Side-chain recognition between a nanobody and an Aha1-like domain

The target, an Activator of Hsp90 ATPase homologue 1/2-like C-terminal domain-containing protein from Alphaproteobacteria, has the sequence: MSERIEQEEIINASAADIYAALTQADIFREMTGPPAEISADEGGEFSLFGGFITGRNIELVSGVRLVQAWRSKSWDEGVYSVVLFTFEEADGKTLVKLVHTGFPVDQKPHLEEGWHKNYWSNLSQKFG

The starting nanobody is: EVQLVESGGGLVQPGGSLRLSCAASGVTSRNSVRGWFRQAPGKGREFVATHTRRGSSERTNYADSVKGRFTISRDNAGNSVYLQMNSLRAEDTAVYYCLFIVYDDDTTGDDEPYWGQGTQVTVSS

Predicted complex (target, then binder):
């Protein structure tokens, strides 16, 4: 059975703006700092945080959900996990939910901390 | 509750073929992601293939290591996904897991990734 991570944050922005920050390379790079490259097509590849995180987009539904095959550069070649973002907008804010599964089991504590430190923190600073 | 049951694994000689099936219950599929991943002993979970359908649009993606040898498909209702594996090699030995992402456009249910229990494929002479 696979381990899973479930996290969620309320971000003070529209679902469309948050989705754009996660799918447009220039916005992601401005928000996070390191180089980012993203092909925002199904099957399109991405390289984030200067290449430390790579993967490909599996499903892109603008403002609704984002599904990615996602990996750390430190994992053996070919090893991927699945990341699902969903966006629920209400009252000018968005509940962003994350489900992350299929990752190497020993990575769970590192990944849980990394989502807060590298994704949620940056989103909150950008939009907060 | 969603349940996924893989079948079709087994022992096969190099160069042989197998067809894996994954049947889902408790799913009404509209727009969906289906996929196959595999895990060899002592290794992490490797991406194999995905099939995405959204309206009339369909896309498939394959790992480089399986392109031209494996074909992902699904039935029209979306309750089953298949992996046709041809020209099998020893390196393809692994437990194969299907992946369904279950969601509803009406947002009354949660969007959730589900994994099957796995089916063993062993390629050995």
């Amino acid at each position: 059975m696979s381990e899973r991570i479930e996290q969620e944050e309320i971000i003070n922005a529209s679902a469309a703006d948050i989705y754009a920050a996660l799918t447009q390379a220039d916005i992601f790079r401005e928000m996070t700092g390191p180089p980012a490259e993203i092909s925002a097509d199904e099957g399109g590849e991405f390289s984030l945080f200067g290449g430390f995180i790579t993967g490909r987009n599996i499903e892109l539904v603008s403002g609704v959900r984002l599904v990615q095959a996602w990996r750390s550069k430190s994992w053996d070649e070919g090893v991927y996990s699945v990341v699902l973002f969903t966006f629920e907008e209400a009252d000018g804010k968005t509940l962003v939910k994350l489900v992350h599964t299929g990752f190497p089991v020993d990575q769970k504590p590192h990944l849980e901390e990394g989502w807060h430190k590298n994704y949620w923190s940056n989103l909150s600073q950008k939009f907060g | 509750e969603v349940q996924l049951v893989e079948s079709g694994g087994g022992l096969v000689q190099p160069g042989g073929s197998l067809r894996l099936s994954c049947a889902a219950s408790g799913v009404t599929s509209r727009n969906s992601v289906r996929g196959w991943f595999r895990q060899a002993p002592g290794k992490g979970r490797e991406f194999v293939a995905t099939h995405t359908r959204r309206g009339s649009s369909e896309r498939t993606n394959y790992a480089d290591s399986v392109k031209g040898r494996f074909t992902i498909s699904r039935d029209n209702a979306g309750n089953s996904v298949y992996l046709q594996m041809n020209s099998l090699r020893a390196e393809d030995t692994a437990v194969y897991y299907c992946l369904f992402i279950v969601y509803d456009d009406d947002t009354t249910g949660d969007d959730e990734p589900y994994w099957g229990q796995g089916t063993q494929v062993t390629v050995s002479s």

The site is mostly β-strand. Target residues Ile58, Val67, Val82, Leu84 and Val99 offer nonpolar surface, with charges nearby at Arg4, Glu6, Glu42, Glu59, Arg65 and Glu88. The nanobody meets it with all three CDR loops and part of its framework. Numbering runs sequentially along each chain, not by an antibody scheme, and all mutations are in the binder. Every structure and every change in binding here is computed, not measured.

The first candidate carries Val33Ile, Gly109Ala and Glu112Gln, and outperforms the starting design in silico. Gln112 gives up a salt bridge to target Arg4 but also sheds a like-charge approach to target Glu6, possibly a worthwhile exchange. Ile33 shifts its packing from target Ile58 to Val67, and Ala109 has no steady partner. Elsewhere, binder Thr108 reaches target Thr86 and Glu88. All three mutations carry forward into the current lead.

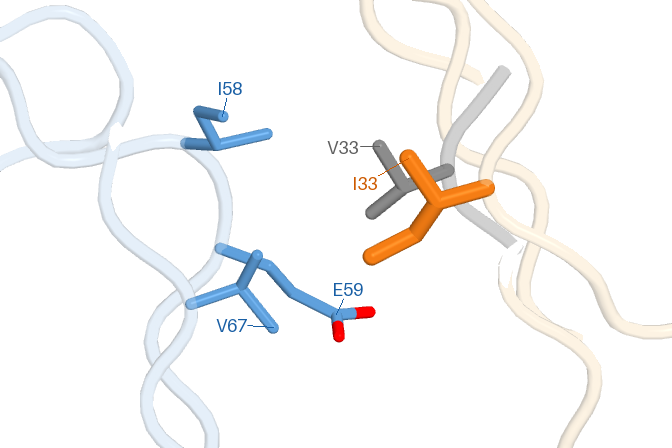
Val33Ile beside target Ile58, Glu59 and Val67, with the old side chain gray, the new one orange and target residues blue. Throughout, dashed lines are the polar contacts of just the one model drawn; the text counts only contacts that most of the models share.

Ser56Gly, Ile101Val and Thr107Arg together rank far lower, and the complex cannot be modelled with confidence. Binder Ser56 and Thr107 have no steady contacts to lose, and Ile101 only grazes target Val67, Val82 and Leu84. Valine may fall short of that patch, but the contacts do not explain so large a drop.

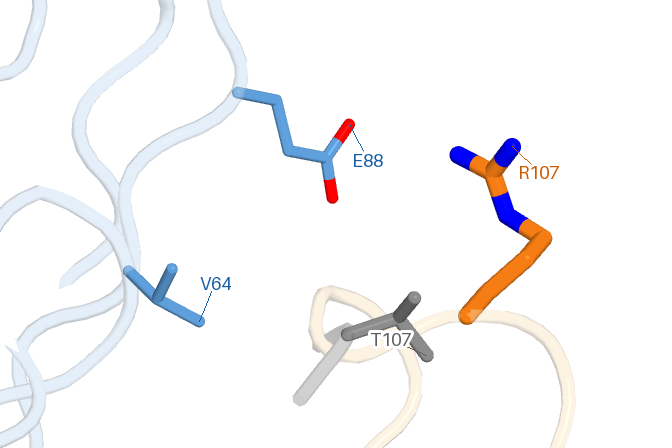
Thr107Arg, laid onto the lead's pose, near target Val64 and Glu88.

With Arg54Ile, Tyr103Ser and Asp105Leu, the modelled interaction gets much weaker, and no reliable pose emerges. In the lead, Arg54 forms salt bridges with target Glu42 and Glu59, while Tyr103 hydrogen-bonds to Glu59 and rests against target Arg65. Isoleucine has no charge and serine little reach, so both holds are probably lost. Asp105 has no steady contact here.

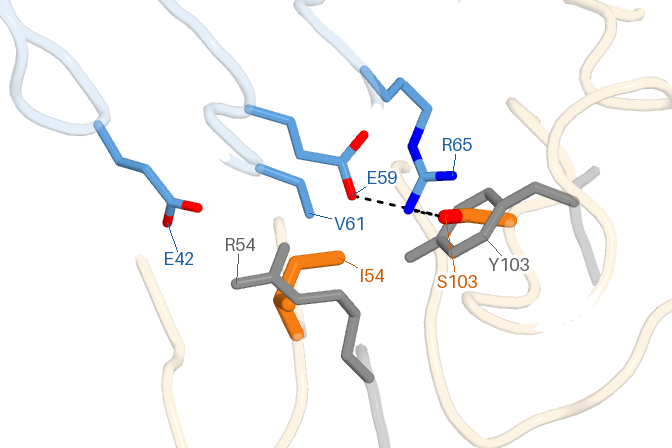
Arg54Ile and Tyr103Ser with target Glu42, Glu59, Val61 and Arg65.

A candidate combining Thr108Pro, Asp111Gly and Pro113Ile scores far above the current lead. Ile113 keeps proline's backbone hydrogen bond to target Arg4 and its packing on Val99 and Thr101, and extends to Val82 and Leu84. Pro108 trades a hydrogen bond to target Glu88 for a backbone bond to Thr86, and adds packing against Val64. Gly111 removes a carboxylate from beside target Leu84, against which binder Ile101 now settles. Fuller nonpolar burial and a stiffer loop are plausible causes, though no one mutation can be credited. This becomes the current lead.

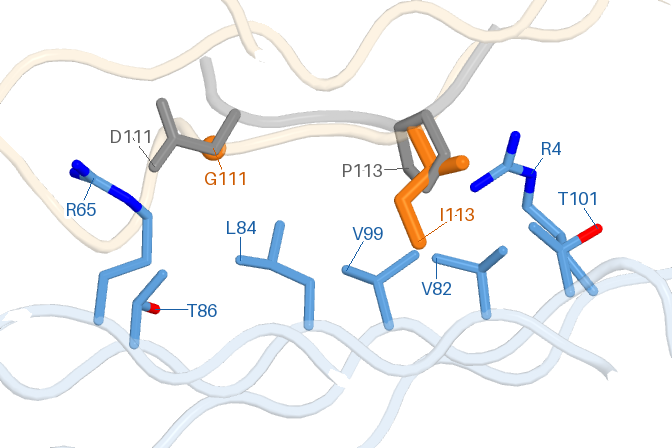
Pro113Ile and Asp111Gly among target Arg4, Val82, Leu84, Thr86, Val99 and Thr101.

The combination of Arg59Val, Ile101Arg and Gln112Tyr is predicted to be strongly deleterious, leaving the binding mode uncertain. Arginine at 101 would bring a charge where isoleucine lies on target Leu84, and tyrosine is unlikely to reproduce the hydrogen bonds from Gln112 to target Arg4 and Glu6. Binder Arg59's contact with target Glu42 is also at risk.

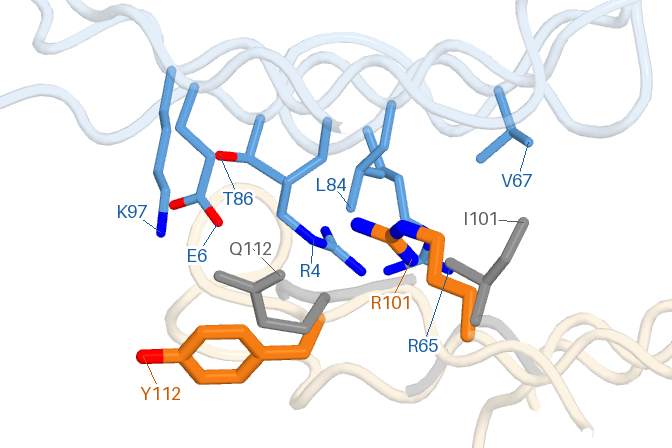
Gln112Tyr and Ile101Arg, laid onto the lead's pose, near target Arg4, Glu6, Val67 and Leu84.

Thr52Lys, Leu99Tyr and Ile101His yield a candidate that underperforms by a wide margin in silico. Lys52 gains salt bridges to target Glu42 and Glu59 but loses threonine's packing on Ile58. Tyr99 and His101 still touch target Val82 and Leu84, respectively, yet binder Arg54, Arg59 and Ile113 each lose a packing contact. More polar rings may fit the aliphatic patch poorly, and the added ion pairs evidently do not compensate.

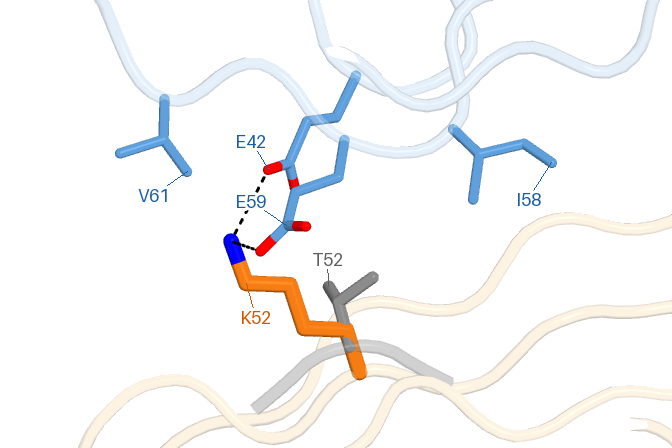
Thr52Lys with target Glu42, Ile58, Glu59 and Val61.

Pairing Pro108Glu with Ala109Gly makes the modelled interaction much weaker. In the lead, Pro108 lies against target Val64, Thr86 and Glu88, and Ala109 makes backbone hydrogen bonds to Glu88 and Lys97. Neither replacement holds a steady contact, and binder Leu99 and Ile101 lose their nonpolar packing. A floppier loop carrying extra negative charge toward target Glu88 is a likely explanation.

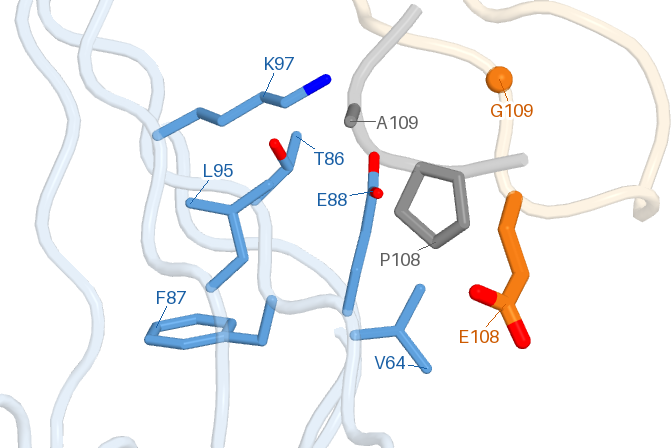
Pro108Glu and Ala109Gly near target Val64, Thr86, Glu88 and Lys97.

The candidate bearing Arg54Lys, Ala109Asp and Gly111Met scores far below the current lead. Lys54 keeps the salt bridge to target Glu42 and bonds to the Leu60 backbone, but lets go of Glu59 and Val61. Asp109 exchanges alanine's backbone bonds for a like-charge encounter with target Glu88. Met111 does pack on target Arg65, Leu84 and Thr86, but its bulk may displace the loop, since binder Gln112 loses its bond to target Arg4.

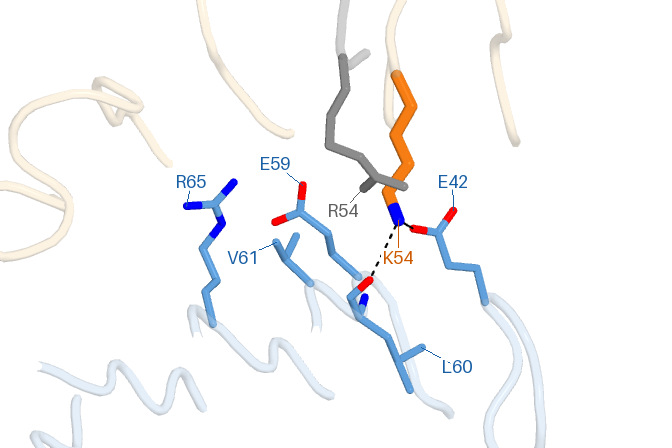
Arg54Lys with target Glu42, Glu59, Leu60 and Val61.

Ile33Val with Tyr103His ranks higher than the current lead. The restored valine touches target Ile58 as well as Glu59 and Val67. His103 retains tyrosine's packing on target Arg65 and adds a hydrogen bond to it. Binder Thr52 moves its hydrogen bond from target Glu42 to the Ile58 backbone, and binder Ile101 reaches Val67. The smaller side chains may let the loops seat more closely. Both are kept in the new lead.

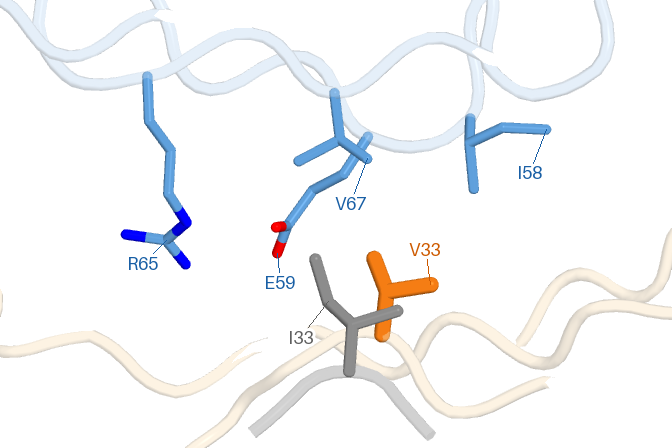
Ile33Val with target Ile58, Glu59, Arg65 and Val67.

For Ser32Thr, Pro108Asn and Gln112Ser, the predicted effect is strongly deleterious. Asn108 merely brushes target Glu88, without proline's packing on Val64 or backbone bond to Thr86. Ser112 appears too short to bond with target Arg4 or pack on Val99 as glutamine does. Position 32 loses only a faint contact with target Glu59, so the loosened CDR3 is the likelier cause.

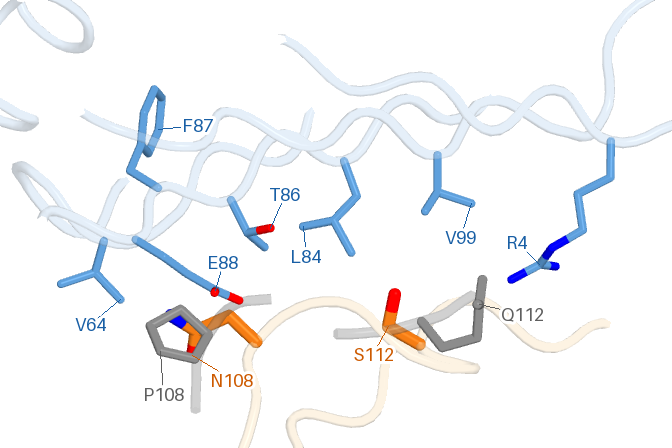
Gln112Ser and Pro108Asn near target Arg4, Val64, Thr86, Glu88 and Val99.

A candidate with Val102Thr, His103Tyr and Thr107Arg underperforms in silico. Tyr103 still leans on target Arg65 but lacks histidine's hydrogen bond. Binder Thr52 returns from the target's Ile58 backbone to Glu42, and Pro108 leaves target Val64. Position 102 has no steady partner either way, and Arg107 only skims target Glu88 despite their opposite charges.

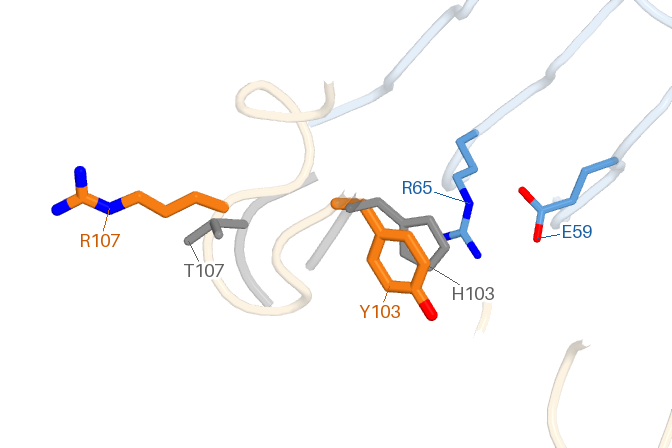
His103Tyr and Thr107Arg with target Glu59 and Arg65.

Asn31Ile and Pro108Gly together rank far lower. Position 31 has no steady contact before or after, whereas Gly108 loses target Val64 and the backbone bond to Thr86. Binder Phe47 also loses its backbone bond to target Gly78, hinting at a wider shift. Proline's ring probably supplies both surface and a restrained backbone, neither of which glycine offers.

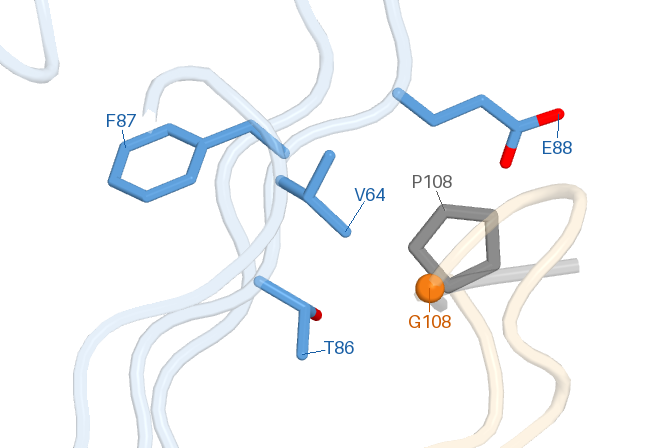
Pro108Gly near target Val64, Thr86, Phe87 and Glu88.

The modelled interaction gets weaker with Arg30Gly, His103Tyr and Thr107Arg. Positions 30 and 107 make no steady contacts. Tyr103 hydrogen-bonds to target Glu59 instead of Arg65, and again binder Thr52 leaves the Ile58 backbone and Pro108 leaves Val64. The repeated pattern suggests that histidine fits better, although Arg107 accompanies both returns to tyrosine and may share the cost.

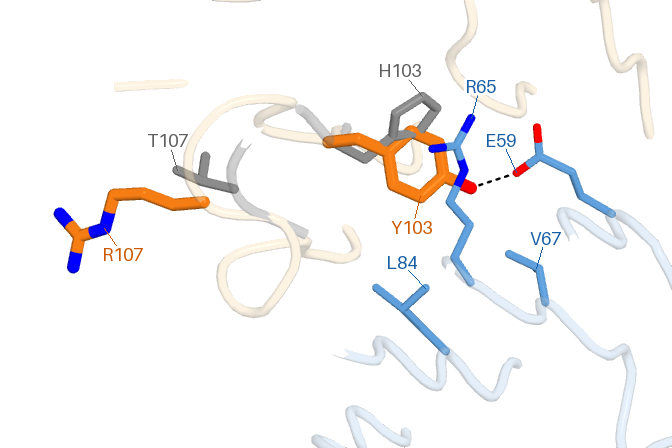
His103Tyr and Thr107Arg with target Glu59, Arg65, Val67 and Leu84.

Combining His103Phe and Ala109Leu gives a candidate that scores far below the current lead. Phe103 packs on target Arg65 and Leu84, but its ring cannot replace histidine's hydrogen bond. Leu109 spreads from target Lys97 across Thr86, Phe87, Glu88 and Leu95. Meanwhile binder Ile101 loses target Leu84, and binder Phe47 and Thr52 lose their bonds to the target backbone. The extra bulk seems to buy local contact at the expense of overall fit.

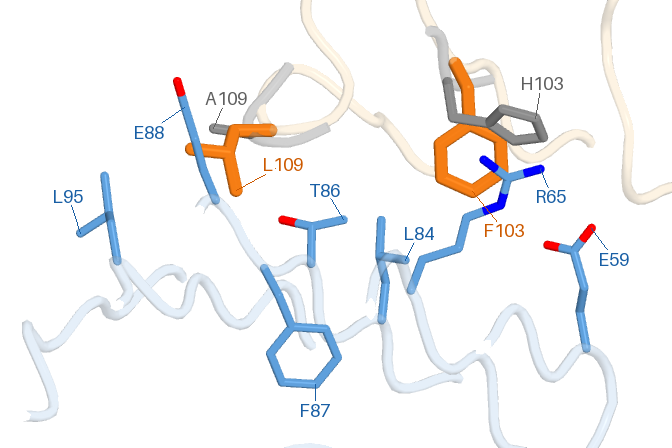
Ala109Leu and His103Phe with target Arg65, Leu84, Thr86, Phe87, Glu88 and Leu95.

Val33Ser, Arg59Thr and Gln112Ile are jointly predicted to be strongly deleterious. Ser33 gains hydrogen bonds to target Glu59 but abandons Ile58 and Val67. Binder Thr59 still touches target Glu42, though without a complementary charge. Ile112 loses the hold on target Arg4 and Val99, and binder Ile101 comes off Leu84. The new polar bonds apparently cannot offset these losses.

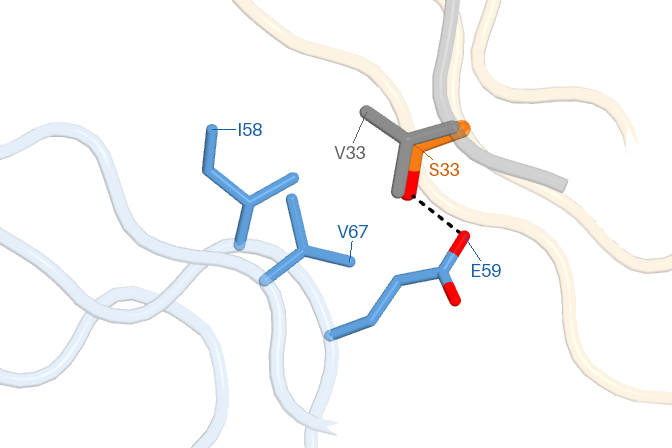
Val33Ser with target Ile58, Glu59 and Val67.

With Val33Lys, His103Glu and Pro108Tyr, the candidate ranks far lower and has no trustworthy pose. Lys33 and Glu103 might seem to complement target Glu59 and Arg65. However, lysine would put a charge where valine covers target Ile58 and Val67, glutamate lacks a ring to lay against Arg65, and tyrosine removes proline's restraint. Any of these could be responsible.

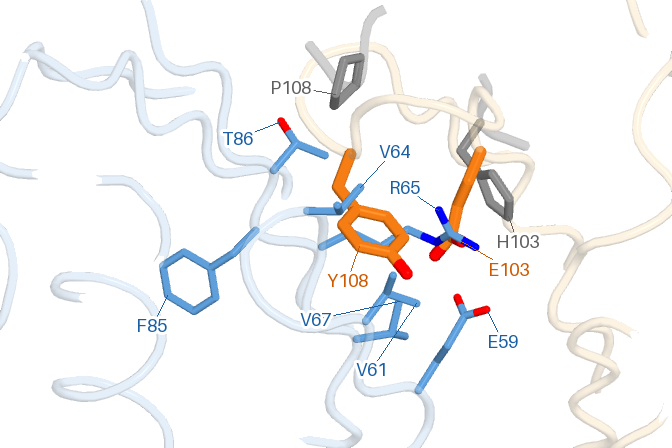
Pro108Tyr and His103Glu, laid onto the lead's pose, near target Glu59, Val64, Arg65 and Thr86.

The best design overall is the lead that emerged from Ile33Val and Tyr103His. It ranks far higher than the starting nanobody, has a confidently predicted interface, and differs from the start by Tyr103His, Thr108Pro, Gly109Ala, Asp111Gly, Glu112Gln and Pro113Ile.

Its sequence is: EVQLVESGGGLVQPGGSLRLSCAASGVTSRNSVRGWFRQAPGKGREFVATHTRRGSSERTNYADSVKGRFTISRDNAGNSVYLQMNSLRAEDTAVYYCLFIVHDDDTPADGQIYWGQGTQVTVSS

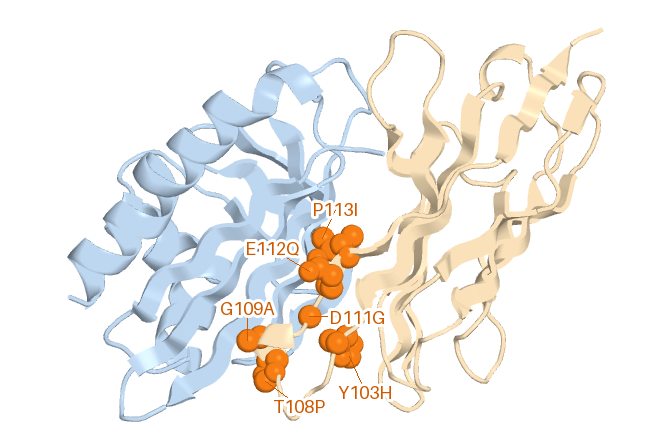
The final complex, with the target pale blue, the binder pale orange and side chains that differ from the start as orange spheres.

The predictions favor aliphatic side chains over this target's nonpolar strands: binder Val33 on target Ile58 and Val67, and binder Leu99, Ile101 and Ile113 across target Val67, Val82, Leu84 and Val99. Framework residues Phe37, Phe47 and Trp115, never varied, extend that cover around target Tyr80 and Val82. The polar margins appear to suit binder Arg54 at target Glu42, Thr52 at the Ile58 backbone, His103 and Asp105 at Arg65, and a neutral Gln112 at Arg4. Within CDR3, the preferred pattern is proline at 108 by target Val64 and Thr86, alanine at 109 by Lys97, and glycine at 111.

Because mutations always come in groups, each preference is an inference. With that limit, the predictions argue against polar or charged residues at binder positions 33 and 101, acids facing target Glu88, bulk at 109 or 111, and replacing Pro108 or Gln112. New salt bridges and larger contact patches are not favored when they come at the cost of existing packing and backbone hydrogen bonds.